A glutamate projects from an acidic helix of a bacterial alkylhydroperoxidase, flanked by other carboxylates, with a loop on one side and a partly hydrophobic helix on the other. This surface is the target for a nanobody. Every structure and every effect on binding described here comes from computation rather than measurement.

Target sequence: MCFRPRLLLATLFSLVSLTASAAGQLENDSQGIAVPFSWIRVVPYEASQGELRRLYDIVGGASGNIDNVVKVHSLRPHTLEGHYTLYRAVLHDPANQLPAWFLEALGVYTSLLNHGHYSVAHHALGFRHALNQNERADTILEALESDQPDSAFAGKELALLRYARQLTLTPGHIEKGDVERLRSAGATDGEILEVNQVVAYFNYANRVLNGLGVTTEGDVLGTSPRTR

Starting nanobody: QVQLVESGGGLVQAGGSLRLSCAASGSLSNMRRLGWYRQAPGKQRELVAVILPKNFIKYADSVEGRSTISSDNAKNTVYLQLSSLKPEDTAVYYCNARSRPTGGQVFGPDYWGQGTQVTVSS

Residues are numbered sequentially along each chain, not by an antibody scheme. The glutamate is the target's Glu145, which starts out in salt bridges with the binder's Arg33 in CDR1 and Arg98 in CDR3. The binder's CDR2 lies against the target's Ser146 to Ser151, while CDR3 reaches across to the helix bearing Ala124 and Arg128.

Step 1 combines L52I in CDR2 with R100Q and G104L in CDR3, and is predicted to weaken binding greatly. Beforehand, the binder's Leu52 rests against the target's Ser146 and Gln148, Arg100 pairs with the target's Glu135 and Asp138, and Gly104 grazes the target's Leu125. The variant cannot be placed reliably. Lost charge or added bulk could be responsible, and the starting design remains the running best.

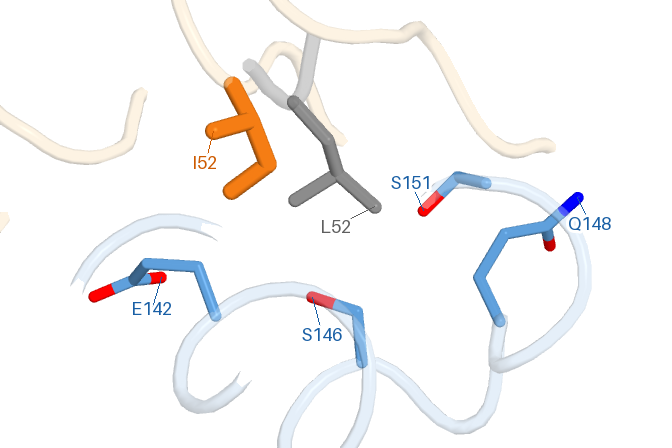
L52I near the target's Glu142, Ser146 and Gln148, with the old side chain gray, the new one orange and target residues blue. These views use one predicted model apiece and draw its polar contacts as dashes; the text goes by what most predictions agree on, which may be fewer bonds.

Step 2 makes L52I and K54R in CDR2 and P101F in CDR3. The calculation strongly disfavors the set. The binder's Lys54 has no lasting target contact to lose, whereas its Pro101 sits against the target's Asp138. With no dependable model of the new complex, the cause cannot be assigned, although L52I is shared with step 1.

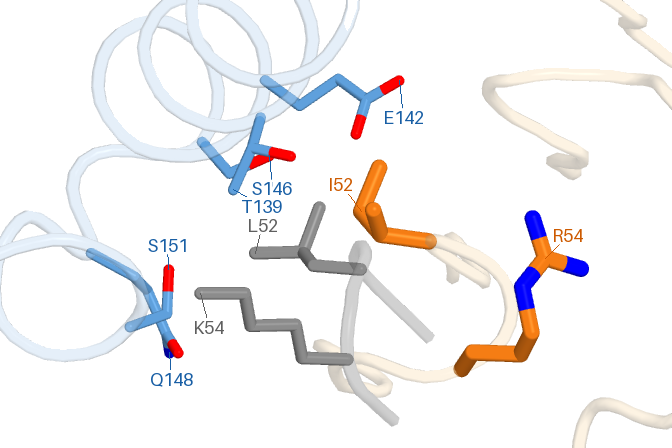
L52I and K54R, shown with the target's Thr139, Glu142, Ser146 and Gln148.

With L52R, K58Q and F107N in step 3, the modelled interaction gets much weaker. In the running best, the binder's Lys58 joins Leu52 at the target's Gln148, and Phe107 in CDR3 covers the target's Leu141 and Glu145. The variant finds no settled orientation. Exchanging leucine and phenylalanine for polar residues plausibly removes surface that the interface needs to bury.

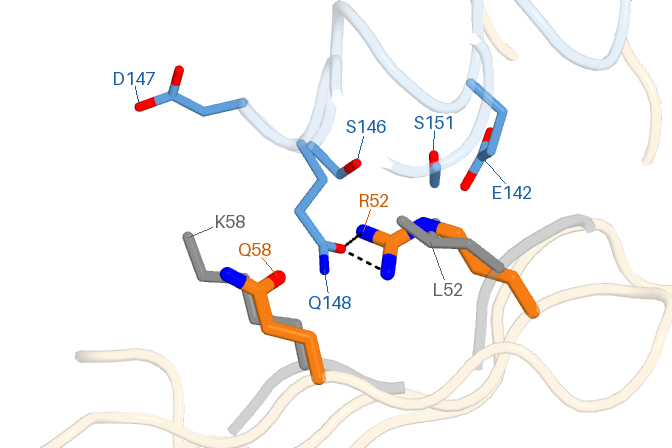
L52R and K58Q beside the target's Ser146, Asp147 and Gln148.

Step 4 introduces L52F, F56T and F107G, which are predicted to weaken binding sharply. The binder's Phe56 in CDR2 ordinarily lies across the target's Gln148, Asp150 and Ser151. Threonine offers far less surface there, and glycine at binder position 107 offers no side chain at all. A new ring at 52 apparently cannot compensate, and no trustworthy complex emerges.

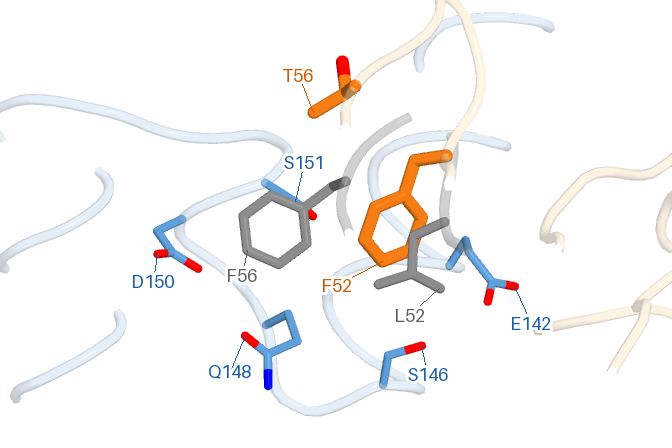
L52F and F56T with the target's Ser146, Gln148, Asp150 and Ser151.

F56L, G104A and F107Y make up step 5, and are heavily disfavored by the calculation. These look like mild substitutions: leucine stays hydrophobic, alanine adds a methyl group and tyrosine a hydroxyl. Yet the binder's placement becomes uncertain. Perhaps its phenylalanines need their exact shapes, or its Gly104 has little room beside the target's Leu125.

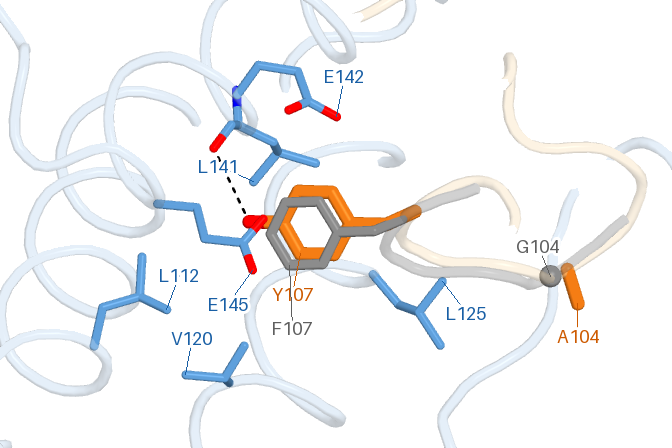
F107Y and G104A near the target's Leu125, Leu141 and Glu145.

In step 6, R33F, P101L and F107P make the modelled interaction far weaker. Phenylalanine cannot replace the salt bridge from the binder's Arg33 to the target's Glu145, and proline at 107 both removes an aromatic contact and constrains the CDR3 backbone. The resulting structure is too uncertain to separate these likely costs from the effect of leucine at 101.

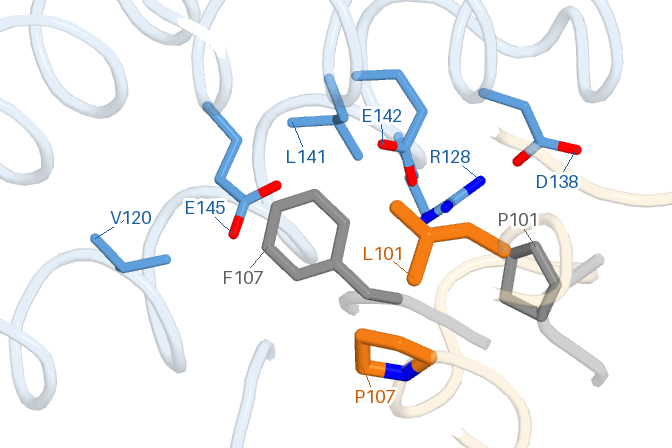
F107P and P101L laid onto the earlier design's pose, with the target's Asp138, Leu141 and Glu145.

Step 7 pairs P101R with F107Y and is predicted to weaken binding substantially. An arginine near the target's Asp138 might seem attractive, but the target's own Arg128 is nearby and could repel it. Tyrosine, as in step 5, would bring a polar group toward the target's Leu141. Both explanations are conjecture, since no reliable arrangement is found. The starting design is still the running best.

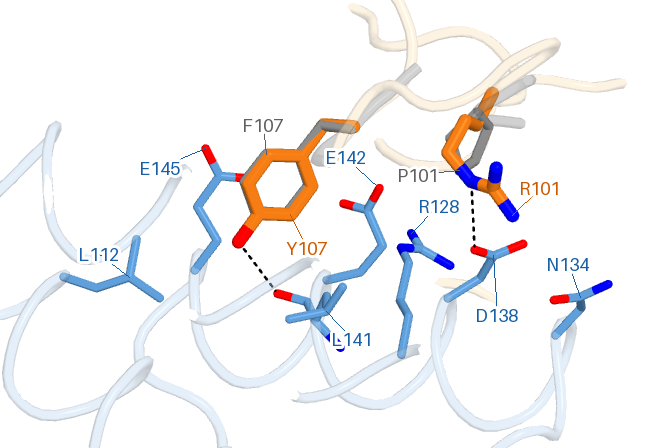
F107Y and P101R among the target's Arg128, Asp138, Leu141 and Glu145.

Step 8 pairs R32N in CDR1 with Q105G in CDR3 and is predicted to strengthen binding. The binder's Arg32 had formed a salt bridge with the target's Glu135 and a hydrogen bond with Thr139. The shorter Asn32 instead hydrogen bonds to the target's Asp138 and lies against it, keeping contact with Glu142. The binder's Gly105, like the glutamine before it, only brushes the target, and its Arg100 also lets go of Glu135.

Those salt bridges thus appear dispensable, as exposed ion pairs often are. A closer fit by asparagine or a more pliable CDR3 could explain the gain, and both edits enter the running best.

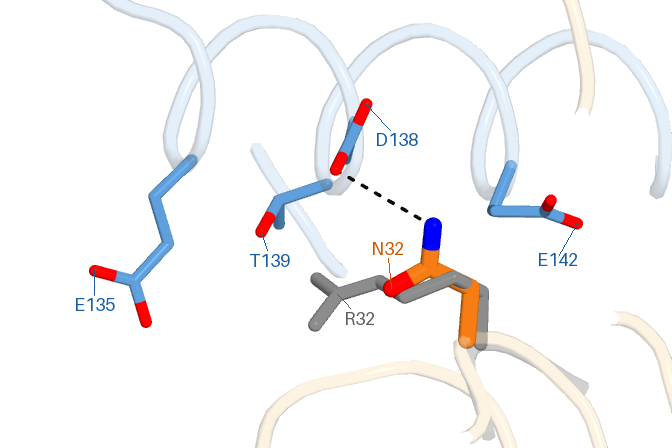
R32N facing the target's Glu135, Asp138, Thr139 and Glu142.

Step 9 changes CDR3 through R98K, P101N and F107M, and the calculation strongly disfavors the result. The binder's Lys98 preserves the salt bridges to the target's Glu142 and Glu145, but Asn101 only skims the target's Arg128 and Asp138. Met107 reaches the target's Val120 while giving up Glu142, which Phe107 touches in the running best.

Elsewhere, the binder's Asn32 loses the target's Asp138, its Phe56 loses Gln148, and its Asp110 comes close to the like-charged Glu145. The spread of these changes suggests that the whole interface has shifted, so the edits are dropped.

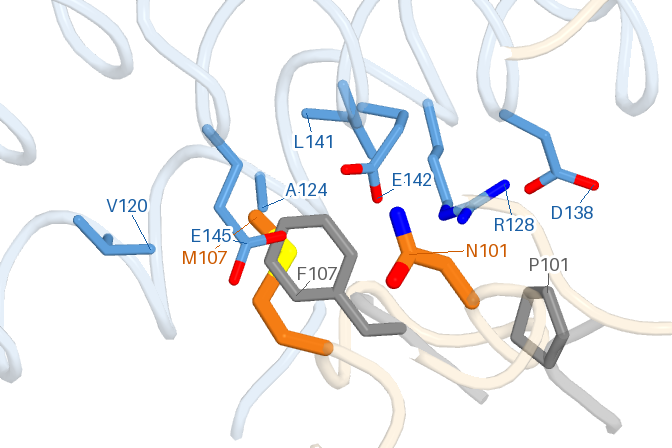
F107M and P101N with the target's Val120, Arg128, Asp138 and Leu141.

For step 10 the edits are N55R in CDR2 and P101F in CDR3, and the modelled interaction gets stronger. Where proline simply leaned on the target's Asp138, the binder's Phe101 makes a backbone hydrogen bond to it and sets its side chain against the target's Arg128. Replacing proline frees a backbone NH, and aromatic rings sit well against arginine. The binder's Val106 also moves from the target's Leu125 to Val120.

Binder position 55 has no persistent contact before or after, so Phe101 is the likelier contributor, though it is not tested alone. Its presence in step 2 shows how much the accompanying residues can matter. Both edits are carried forward.

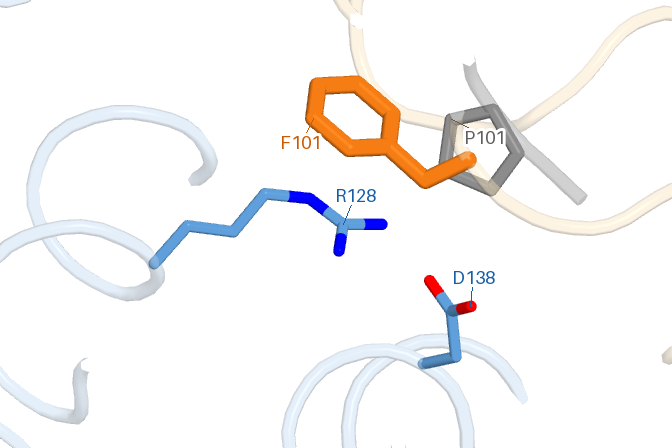
P101F beside the target's Arg128 and Asp138.

F56G and V106L, in step 11, are predicted to weaken binding severely. The binder's Val106 fits against the target's Val120 and Ala124, with its backbone hydrogen bonded to Arg128. Leucine may be too long for that spot, while glycine strips away the binder's ring at 56. The variant has no credible docked position, and the running best stands.

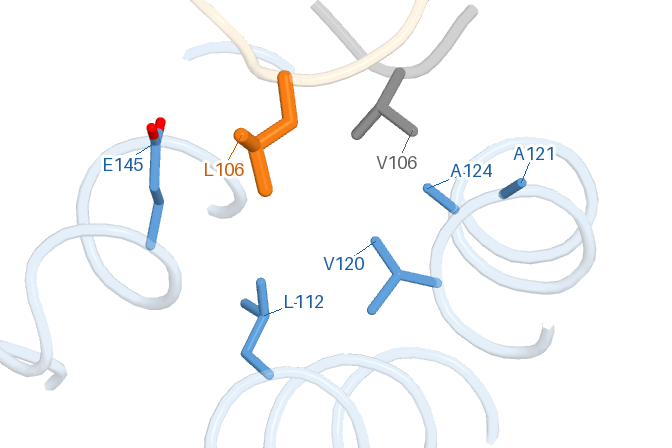
V106L near the target's Val120, Ala121 and Ala124.

Step 12 tries F56Y, R98V and V106I, a combination strongly disfavored by the calculation. Valine cannot reproduce the salt bridges from the binder's Arg98 to the target's Glu142 and Glu145, which is the most obvious liability. However, the model does not settle on a complex, so the smaller changes at binder positions 56 and 106 cannot be cleared.

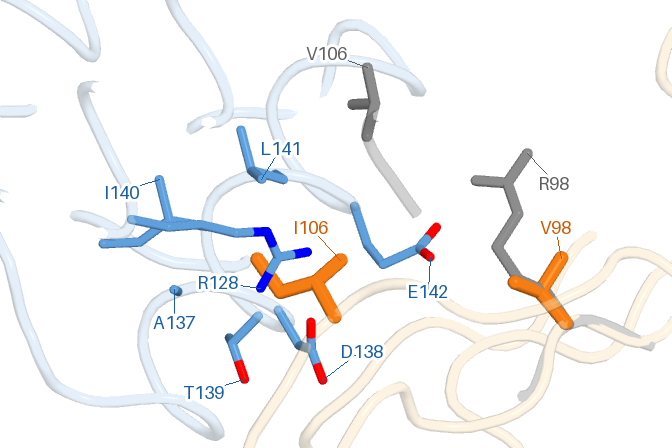
V106I and R98V laid onto the earlier design's pose, with the target's Arg128, Asp138, Leu141 and Glu142.

When step 13 applies L52I and P53T to CDR2, the modelled interaction gets much weaker. The binder's Ile52 touches the target's Glu142 instead of Ser146 and Gln148, while Thr53 keeps proline's contacts with the target's Thr139 and Glu142. The binder's Phe56 slips off Asp150, and its Arg33 no longer lies snugly against Glu142. Branching next to the backbone, or losing proline's rigidity, may reshape the loop. Neither edit is kept.

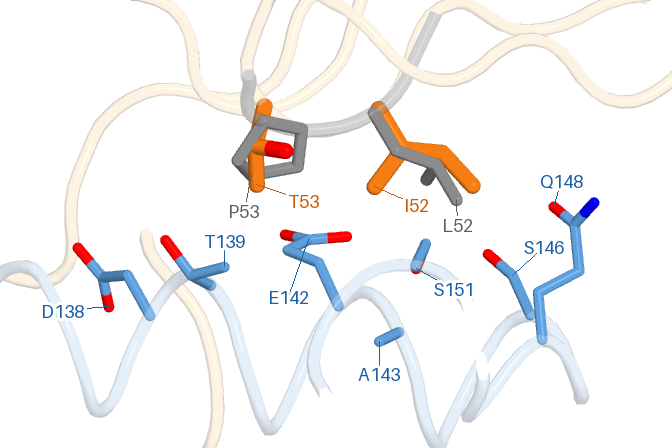
L52I and P53T with the target's Thr139, Glu142, Ser146 and Gln148.

Step 14 applies R33K in CDR1 with F101Y and T102R in CDR3, and is favored by the calculation. By now the binder's Arg33 pairs with both Glu142 and Glu145 of the target, and lysine keeps those salt bridges with less packing against Glu142. The binder's Tyr101 repeats phenylalanine's contacts, and Arg102, like threonine, finds no regular partner. The contacts do not explain the gain, although extra positive charge may suit this acidic surface. All three edits join the running best.

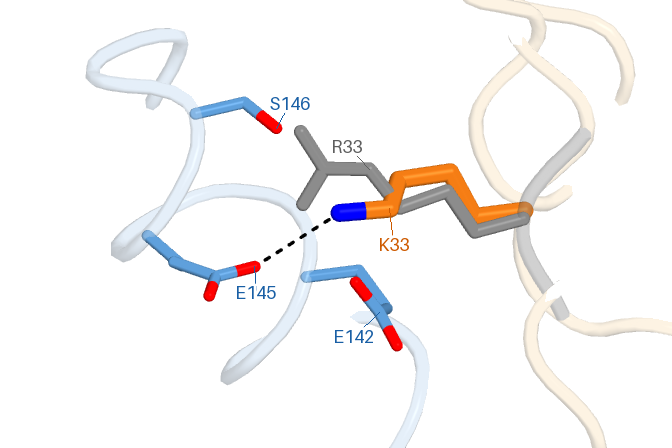
R33K facing the target's Glu142, Glu145 and Ser146.

Step 15 brings together M31F, P53A and G105T, and is predicted to weaken binding considerably. The binder's Ala53 scarcely reaches the target's Thr139 and loses Glu142. Its Lys33 also loses the salt bridge to Glu142, and its Leu52 parts from Gln148. Binder position 31 stays off the target and 105 stays marginal. As in step 13, the proline may be holding CDR2 in shape, and the edits are discarded.

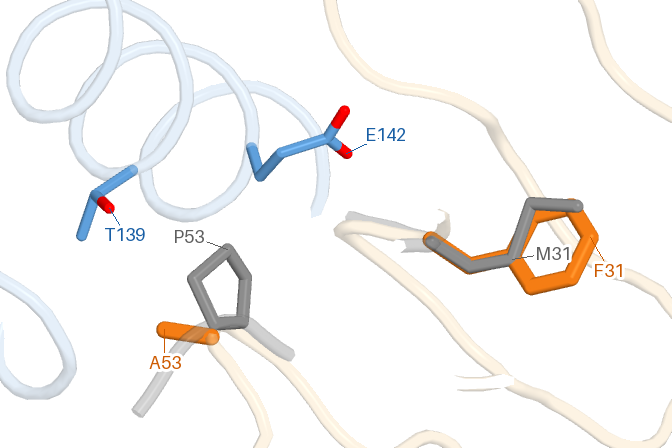
P53A and M31F, shown with the target's Thr139 and Glu142.

In step 16, F56Y and Y101F leave the modelled interaction far weaker. The binder's contacts from position 56 to the target's Gln148, Asp150 and Ser151 can no longer be traced, because the complex is uncertain. Phe101 was accommodated in step 10, so suspicion falls on the hydroxyl added at 56, though the backgrounds differ.

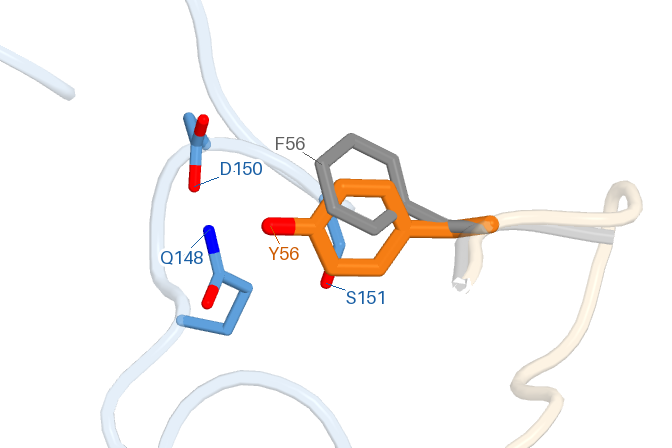
F56Y laid onto the earlier design's pose, beside the target's Gln148, Asp150 and Ser151.

The best design overall comes from step 14 and carries R32N, R33K, N55R, P101Y, T102R and Q105G. Its interface is modelled with confidence, and it is predicted to bind far more strongly than the starting nanobody.

Final nanobody: QVQLVESGGGLVQAGGSLRLSCAASGSLSNMNKLGWYRQAPGKQRELVAVILPKRFIKYADSVEGRSTISSDNAKNTVYLQLSSLKPEDTAVYYCNARSRYRGGGVFGPDYWGQGTQVTVSS

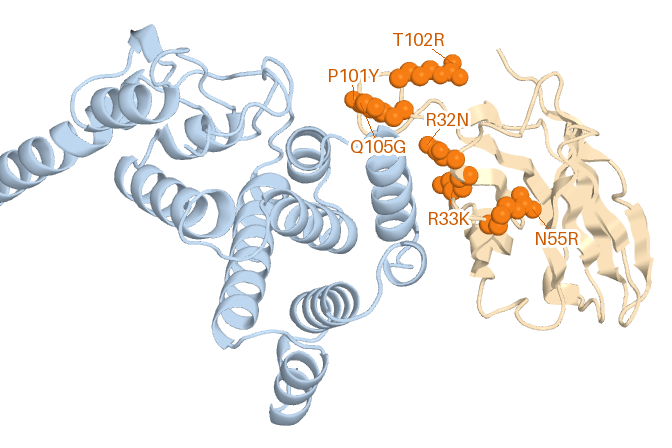
The whole final complex, with the target pale blue, the binder pale orange and side chains that differ from the start as orange spheres.

Against this target, the predictions favor positive side chains at binder positions 33 and 98, here lysine and arginine, facing the target's Glu142 and Glu145. At the target's Asp138 they favor hydrogen bonds, from the binder's Asn32 and the backbone of an aromatic residue at 101 that also lies against the target's Arg128. Salt bridges to the target's Glu135 appear unnecessary.

Around this polar center, the predictions favor closely fitted nonpolar side chains. The binder's Leu52, Pro53 and Phe56 line the target from Thr139 to Ser151, assisted by Lys58, which now hydrogen bonds to the backbone of the target's Ser146. The binder's Val106 meets the target's Val120 and Ala124, and its Phe107 covers Leu141 and the neighboring glutamates. Every variant that alters these residues, or removes the charge at 33 or 98, is predicted to bind much more weakly. Because those edits come in groups, no single one is proven costly, but even conservative replacements of these nonpolar residues are best avoided.